Scientist: This site mixes exposed phenylalanines with arginines and acidic residues, so a binder has to cover greasy rings while accommodating both kinds of charge. The target is a bacterial DNA polymerase beta domain protein region: MNLPELTPAQKRLVEELCRRHFVRRLALFGSFARGEGREGSDVDLLVSFLEDREPGLLGLMALQEDLGEAFGRTVDLHTPEDLSRFFRDRVVREAVDLLGLVLR

The starting binder is an antibody Fv, numbered sequentially along each chain: VH: QVQLQQSGTELKKPGASVKISCKATGYTFTGDYVEWIKQRPGHGLEWIGEINLDDGSTNYNENFKGKATFTANTSSNTVYMQLSSLTSEDSAVYYCARSSGDDPGFYWGQGTLVTVSA VL: DIVMTQSQKFMSTSVGDRVSVTCKASQNIYQELAWYQEKPGQSPKTLIYSASNRASGVPDRFTGSASGTDFTLTITNVQSEDLAEYFCQQLAYYPSTFGGGTKLEIK

The predicted pose of the binder on its target:
Amino acid sequence: MNLPELTPAQKRLVEELCRRHFVRRLALFGSFARGEGREGSDVDLLVSFLEDREPGLLGLMALQEDLGEAFGRTVDLHTPEDLSRFFRDRVVREAVDLLGLVLR
Amino acid sequence: QVQLQQSGTELKKPGASVKISCKATGYTFTGDYVEWIKQRPGHGLEWIGEINLDDGSTNYNENFKGKATFTANTSSNTVYMQLSSLTSEDSAVYYCARSSGDDPGFYWGQGTLVTVSA
Amino acid sequence: DIVMTQSQKFMSTSVGDRVSVTCKASQNIYQELAWYQEKPGQSPKTLIYSASNRASGVPDRFTGSASGTDFTLTITNVQSEDLAEYFCQQLAYYPSTFGGGTKLEIK
């Protein structure tokens, strides 16, 4: 299954979180990006930040938790640097940009 | 065909250091990484880290920071791993490995036995 | 670090049989898993990459599959030359980690 569409309220929350945390890109990957998601599947997100605005570990965990509330699902939030080089290139190629979809 | 040839067996005393070489033959990779792996008898395999041959950048497993140091001589297609302050826990077979652009599987060197004993 | 568990340390089989070697990841590693074969006296050889893709020159009797965090290497029509230790490696996150290995004996 594809990722269920967010309500207008959820979209506004994601937009505000992205602005507040200086998010440059937010993209979906993993099972939902491939259309293979299940009701209990986590939402796997790739995030990047504006130059020199990357949060520390606690800030990243806080953003992950807040995005989970916005999506109504567990969110696994990753930066490209978190991934091994073997996996990173595949993830970057398959990721679906969510910022354009959320920010209508 | 890529072949990785490692330097020979090393017998060392505690506190010494050792430098293991890994030379690629057959053809020259571009944009390649070299991985280093430790295999102790009965303890399986540990990833030590990797070096990027294009820019010399390294990524070490935290357990090997301060223990292992990677360097490269790109003109000779050779990478090196130095192990410092050797202890008996460093006695192992050490492998280098590379991937090729067309086949993402690793091509492994033949291994280098390091034995540390008083 | 991600723990890769191969619960079967030793397996015994006969020529012509089907055998399955299992590997479990302690968290989601997606499809970033490789299988290796280490024959006695030889360095490891890649069998499977990305969980299910056979490396070049690997016979089609070797098959990789995944379900969640459970990964399986299946060998059909086992041959005497399949006497080896088989181990998995996760390649999703740093540091890369290996399973403890499974020694396959052929009767």

How do they meet?

Colleague: Every structure and outcome here is a prediction, not a measurement. Heavy-chain Glu35 and Glu50 form salt bridges with target Arg85, and light-chain Glu32 pairs with target Arg90. Light-chain residues 91 to 94, in CDR-L3, lie along the target loop from Leu83 to Phe87.

Scientist: What does light-chain A92E do?

Colleague: It is expected to reduce affinity. The alanine hydrogen-bonds through its backbone to target Ser84 and rests against Phe87, whereas the glutamate design has no reliable binding pose. A charge may be unwelcome beside that ring.

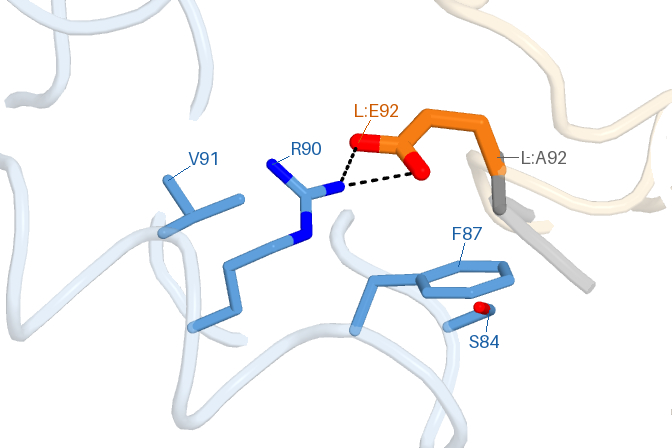
Light-chain A92E is shown with the old side chain gray, the new one orange, and target Ser84, Phe87 and Arg90 blue. Throughout, dashed lines are the polar contacts of just the one model drawn; a bond that most other predictions lack is treated as absent in the text.

Scientist: And heavy-chain Y33T with light-chain L91K/A92I?

Colleague: That is a poorer predicted binder than the start. The original residues lie against target Arg85, Phe86 and Phe87 respectively. The new complex is too uncertain to show which swap matters.

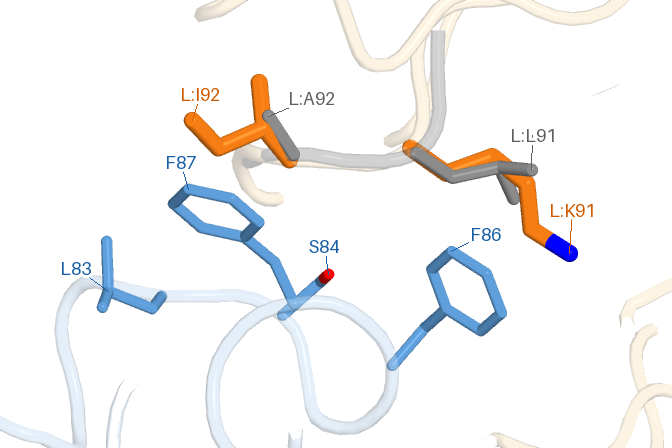
Light-chain L91K/A92I appears with target Ser84, Phe86 and Phe87.

Scientist: What about light-chain Y30H?

Colleague: Predicted affinity rises sharply, making this the current lead. Histidine keeps the tyrosine's packing on target Phe29, Asp44 and Phe87, but trades a hydrogen bond to Asp44 for one from its own backbone to Arg90. Light-chain Ser50 loses its bond to that arginine. Meanwhile light-chain Tyr93 gains contact with target Asp82 and Phe87, and light-chain Tyr94 pairs backbones with that aspartate. The smaller ring may let CDR-L3 settle closer.

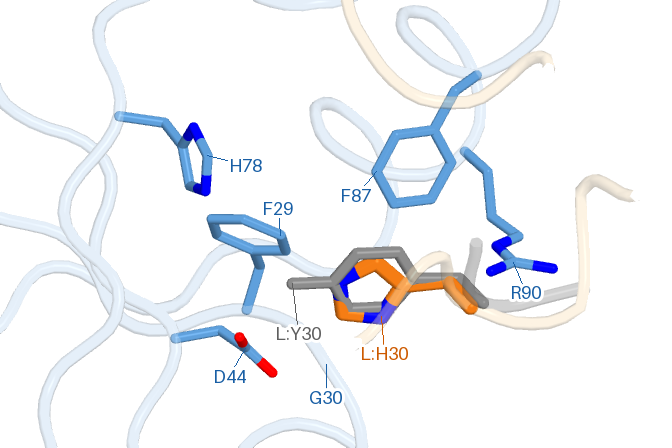
Light-chain Y30H is drawn among target Phe29, Asp44, Phe87 and Arg90.

Scientist: On that lead, how does heavy-chain E35G/S99R with light-chain A92P fare?

Colleague: It scores far below, with no dependable pose. Glycine cannot keep the salt bridge to target Arg85, and arginine brings positive charge where serine touches target Phe86. Proline may also disturb the backbone bonding to target Ser84.

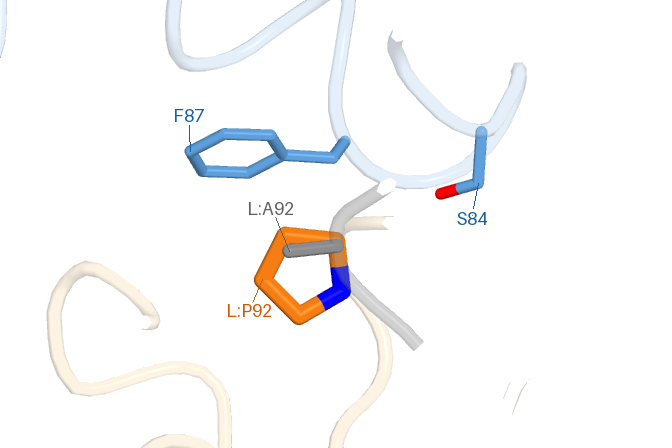
Light-chain A92P is shown beside target Ser84 and Phe87.

Scientist: Take heavy-chain S99E with light-chain E32R/Y94F.

Colleague: Predicted affinity falls steeply. Heavy-chain Glu99 gains a salt bridge to target Arg85, but light-chain Arg32 puts a like charge by target Arg90 in place of a salt bridge. Light-chain Phe94 lacks the tyrosine's hydrogen bond to the target's Arg85 backbone, and light-chain Tyr93 leaves target Asp82. The losses seem to outweigh the gain.

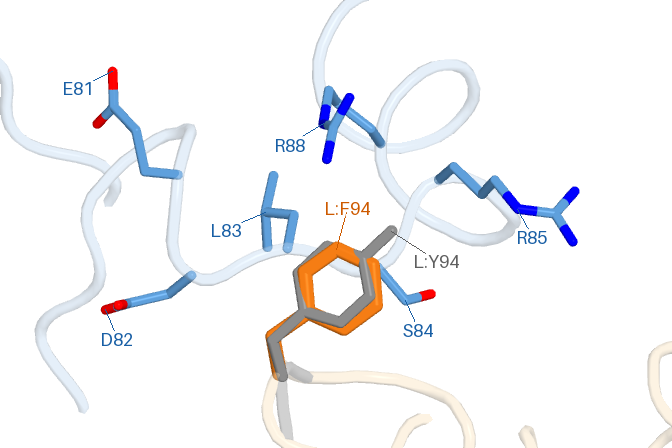
Light-chain Y94F appears with target Asp82, Leu83, Ser84 and Arg85.

Scientist: What comes of heavy-chain E35I/F106W with light-chain Y94G?

Colleague: It is expected to be a much weaker binder. The swaps remove an acidic partner of target Arg85, enlarge a ring against Phe86, and delete the ring covering Leu83 and Ser84. Without a trustworthy pose, I cannot separate their effects.

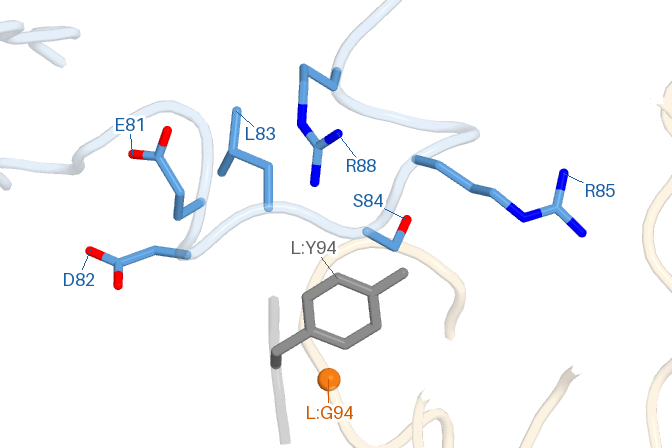
Light-chain Y94G is drawn with target Leu83, Ser84 and Arg85.

Scientist: And heavy-chain E35G/P104L with light-chain Y94I?

Colleague: This design scores below the current lead. Neither new heavy-chain residue holds a contact, so a salt bridge to target Arg85 and a glancing touch on Phe86 disappear. Light-chain Ile94 keeps the backbone pairing with target Asp82 and the packing on Leu83 and Ser84, but loses the bond to Arg85's backbone. A looser hold on that arginine is a plausible cause.

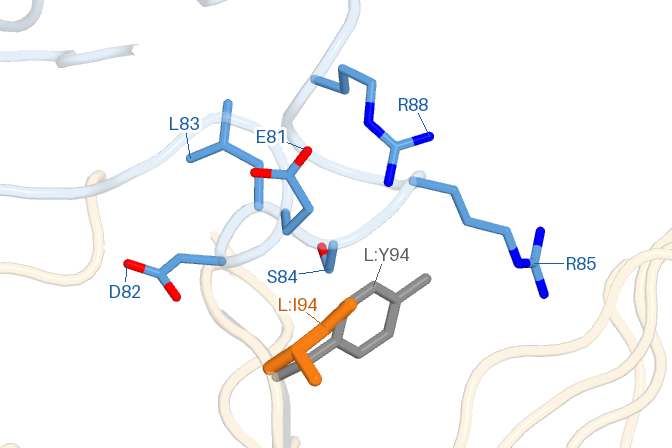
Light-chain Y94I is shown with target Asp82, Leu83, Ser84 and Arg85.

Scientist: How about heavy-chain Y33Q with light-chain N28Q/L91P?

Colleague: It is a far poorer predicted binder. In the lead, the tyrosine lies on target Arg85, the asparagine hydrogen-bonds to target Asp44, and the leucine covers target Phe86 while its backbone bonds to Ser84. Proline could distort CDR-L3, though the variant's placement is too doubtful to tell.

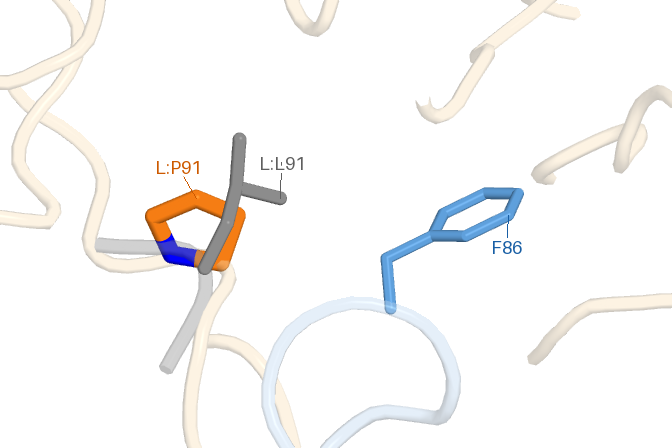
Light-chain L91P appears beside target Phe86.

Scientist: What of heavy-chain Y33A with light-chain N28A/Y93R?

Colleague: Those swaps are expected to reduce affinity greatly. The alanines trim side chains that meet target Arg85 and Asp44. Arginine replaces a ring nestled among target His78, Asp82, Leu83 and Phe87, a partly greasy patch that may suit a charge badly. No clear pose emerges.

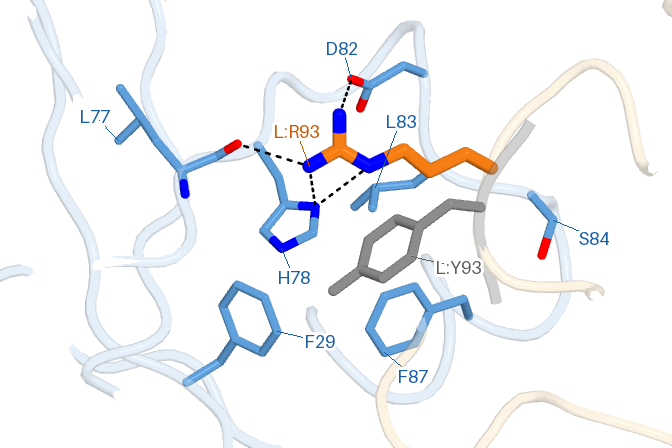
Light-chain Y93R is drawn among target His78, Asp82, Leu83 and Phe87.

Scientist: And light-chain L91S alone?

Colleague: Predicted affinity falls a long way. Serine keeps both the backbone bond to target Ser84 and contact with Phe86, so the contacts alone do not explain it. My inference is that leucine buries more of that ring.

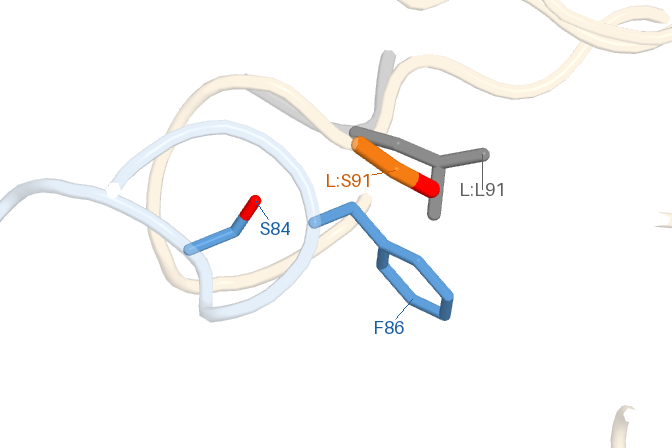
Light-chain L91S is shown with target Ser84 and Phe86.

Scientist: What happens with light-chain H30Q/Y93E/Y94H?

Colleague: It scores far below the current lead. Two rings that touch target Phe87 give way to flexible polar side chains, and the ring over target Leu83 and Ser84 shrinks. Lost aromatic packing could be responsible, but the new contacts cannot be modelled reliably.

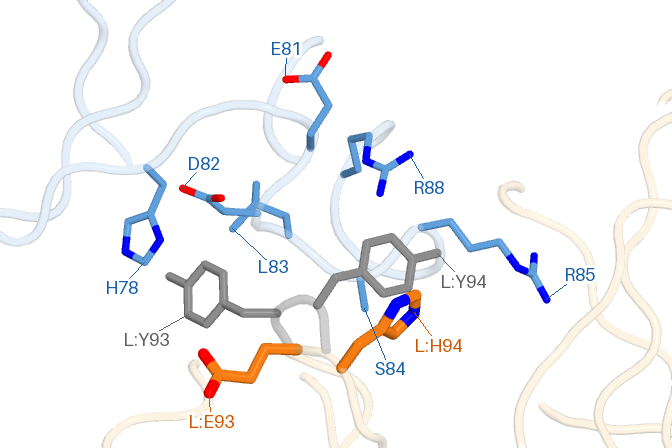
Light-chain Y93E/Y94H appears with target His78, Asp82, Leu83 and Arg85.

Scientist: Consider heavy-chain V34T/S100H with light-chain Y93F.

Colleague: That is a better predicted binder and becomes the current lead. Phenylalanine meets target His78, Asp82, Leu83 and Phe87 just as tyrosine does, suggesting that the hydroxyl is dispensable. Neither heavy-chain position makes a lasting target contact before or after. The contacts leave the gain unexplained, and all three swaps carry forward.

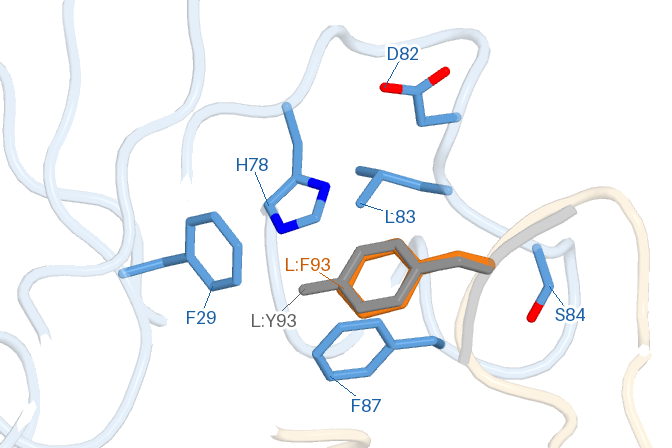
Light-chain Y93F is drawn among target His78, Asp82, Leu83 and Phe87.

Scientist: How does heavy-chain G101W with light-chain L91R/F93E compare?

Colleague: It is expected to be a far weaker binder. The glycine's backbone hydrogen-bonds to target Arg85, which tryptophan might hinder. The light-chain swaps put charges where hydrophobic side chains cover target Phe86 and Phe87. Either could hurt, and no convincing pose is available to decide.

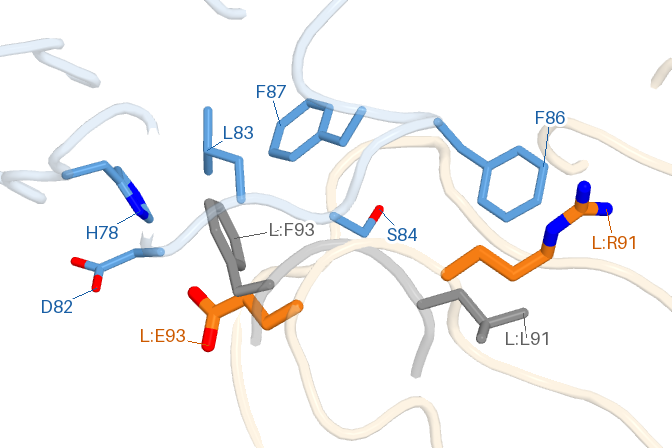
Light-chain L91R/F93E is shown with target His78, Leu83, Phe86 and Phe87.

Scientist: And heavy-chain G105L with light-chain H30Y/E32K?

Colleague: Predicted affinity falls. Light-chain Tyr30 regains its hydrogen bond to target Asp44 but lacks the backbone bond to Arg90. Light-chain Lys32 stays on target Phe87 and bonds to Phe86's backbone, yet the salt bridge to Arg90 is gone. Heavy-chain position 105 has no stable contact either way, so the lost links to that arginine seem the likelier cause.

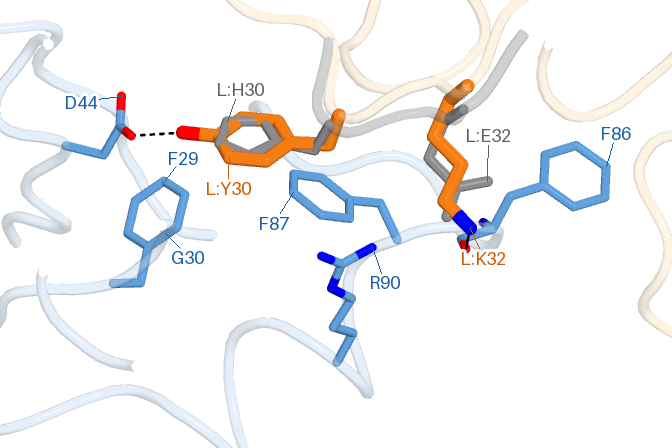
Light-chain H30Y/E32K appears with target Asp44, Phe86, Phe87 and Arg90.

Scientist: What about heavy-chain D103N/G105D with light-chain Y94W?

Colleague: Together they are expected to enhance affinity, and this design becomes the current lead. Tryptophan keeps the backbone pairing with target Asp82, hydrogen-bonds to the backbone of Leu83 instead of Arg85, and spreads over Ser84, Arg85 and Phe86. Heavy-chain residue 103 still only grazes target Phe86, and heavy-chain 105 still has no consistent contact. The broader ring is a plausible contributor, but its effect is not isolated.

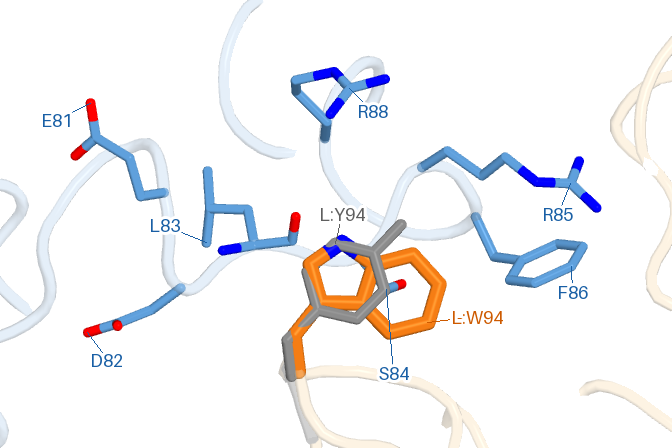
Light-chain Y94W is drawn with target Asp82, Leu83, Ser84, Arg85 and Phe86.

Scientist: What does heavy-chain Y33R do?

Colleague: Predicted affinity is essentially unchanged, so the lead keeps its tyrosine. The new arginine still lies against target Arg85, now with like charges close together, while heavy-chain Asp102 gains contact with that same target residue. Those effects may cancel.

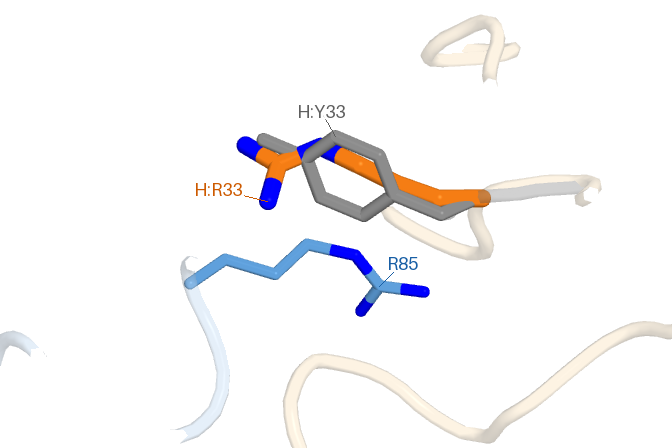
Heavy-chain Y33R is shown beside target Arg85.

Scientist: And light-chain E32L/F93D/W94Y?

Colleague: It is a much poorer predicted binder. Leucine cannot form the salt bridge to target Arg90, aspartate replaces a ring next to the target's acidic Asp82, and the tryptophan reaching target Phe86 reverts to tyrosine. Each might contribute, but the resulting pose is uncertain.

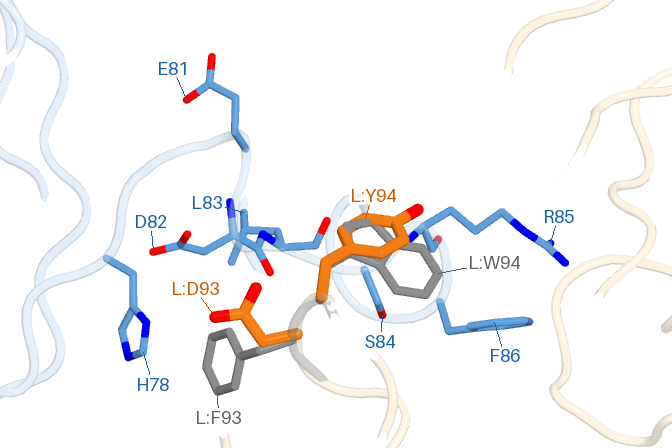
Light-chain F93D/W94Y is laid onto the earlier design's pose, with target His78, Asp82, Leu83 and Arg85.

Scientist: How does light-chain N28K/H30M/A92I fare?

Colleague: It scores far below the current lead. Where asparagine only brushes target Asp44 and Asp76, lysine forms salt bridges with both and with Asp42. Isoleucine preserves the alanine's contacts. Methionine, however, keeps only target Phe87, losing Phe29, Asp44 and the bond to Arg90. That loss, or crowding by isoleucine, may outweigh the new salt bridges.

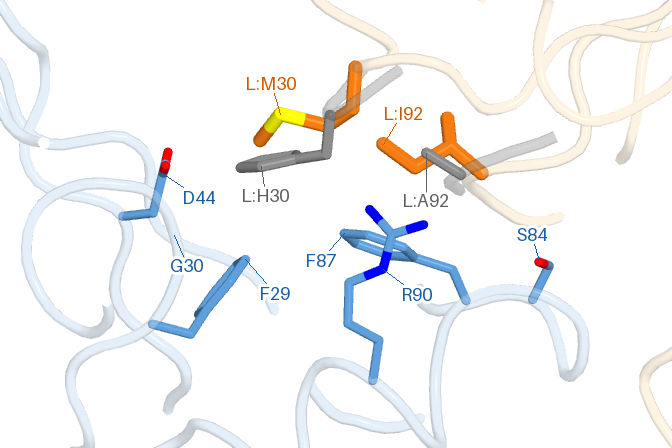
Light-chain H30M/A92I appears with target Phe29, Asp44, Ser84, Phe87 and Arg90.

Scientist: Which design is best overall?

Colleague: The one carrying heavy-chain V34T/S100H/D103N/G105D and light-chain Y30H/Y93F/Y94W. It is expected to be a far stronger binder than the start, and its interface is confidently modelled, although heavy-chain Asp102 sits near the like charge of target Asp89. Its sequence is: VH: QVQLQQSGTELKKPGASVKISCKATGYTFTGDYTEWIKQRPGHGLEWIGEINLDDGSTNYNENFKGKATFTANTSSNTVYMQLSSLTSEDSAVYYCARSHGDNPDFYWGQGTLVTVSA VL: DIVMTQSQKFMSTSVGDRVSVTCKASQNIHQELAWYQEKPGQSPKTLIYSASNRASGVPDRFTGSASGTDFTLTITNVQSEDLAEYFCQQLAFWPSTFGGGTKLEIK

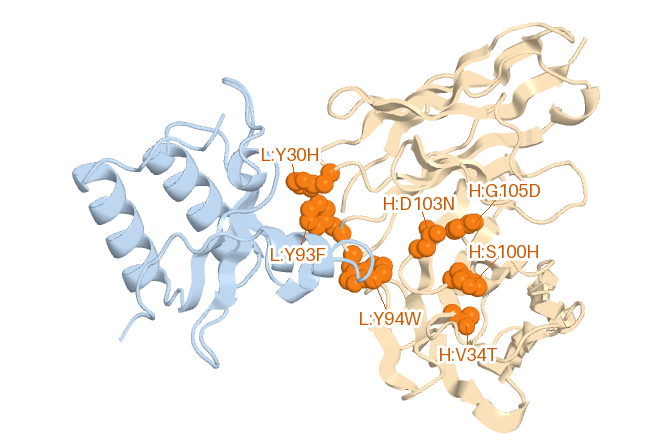
The whole final complex is shown with the target pale blue, the binder pale orange, and side chains that differ from the start as orange spheres.

Scientist: So what does this target want from a binder?

Colleague: The predictions favor a hydrophobic CDR-L3 whose backbone hydrogen-bonds to target Asp82 and Ser84. On the light chain, that means leucine at 91 over target Phe86, a small alanine at 92, an uncharged aromatic ring at 93, and a large ring able to donate a hydrogen bond at 94. At light-chain 30 they prefer histidine, against target Phe29, Asp44 and Phe87. Single swaps support the choices at light-chain 30, 91 and 92, while the others rest on combined changes.

They also favor acids facing the target's arginines: heavy-chain Glu35 and Glu50 for Arg85, and light-chain Glu32 for Arg90. What they disfavor is charge or proline at light-chain 91 and 92, serine at 91, charge at 93, and designs that give up established packing or arginine contacts for salt bridges elsewhere.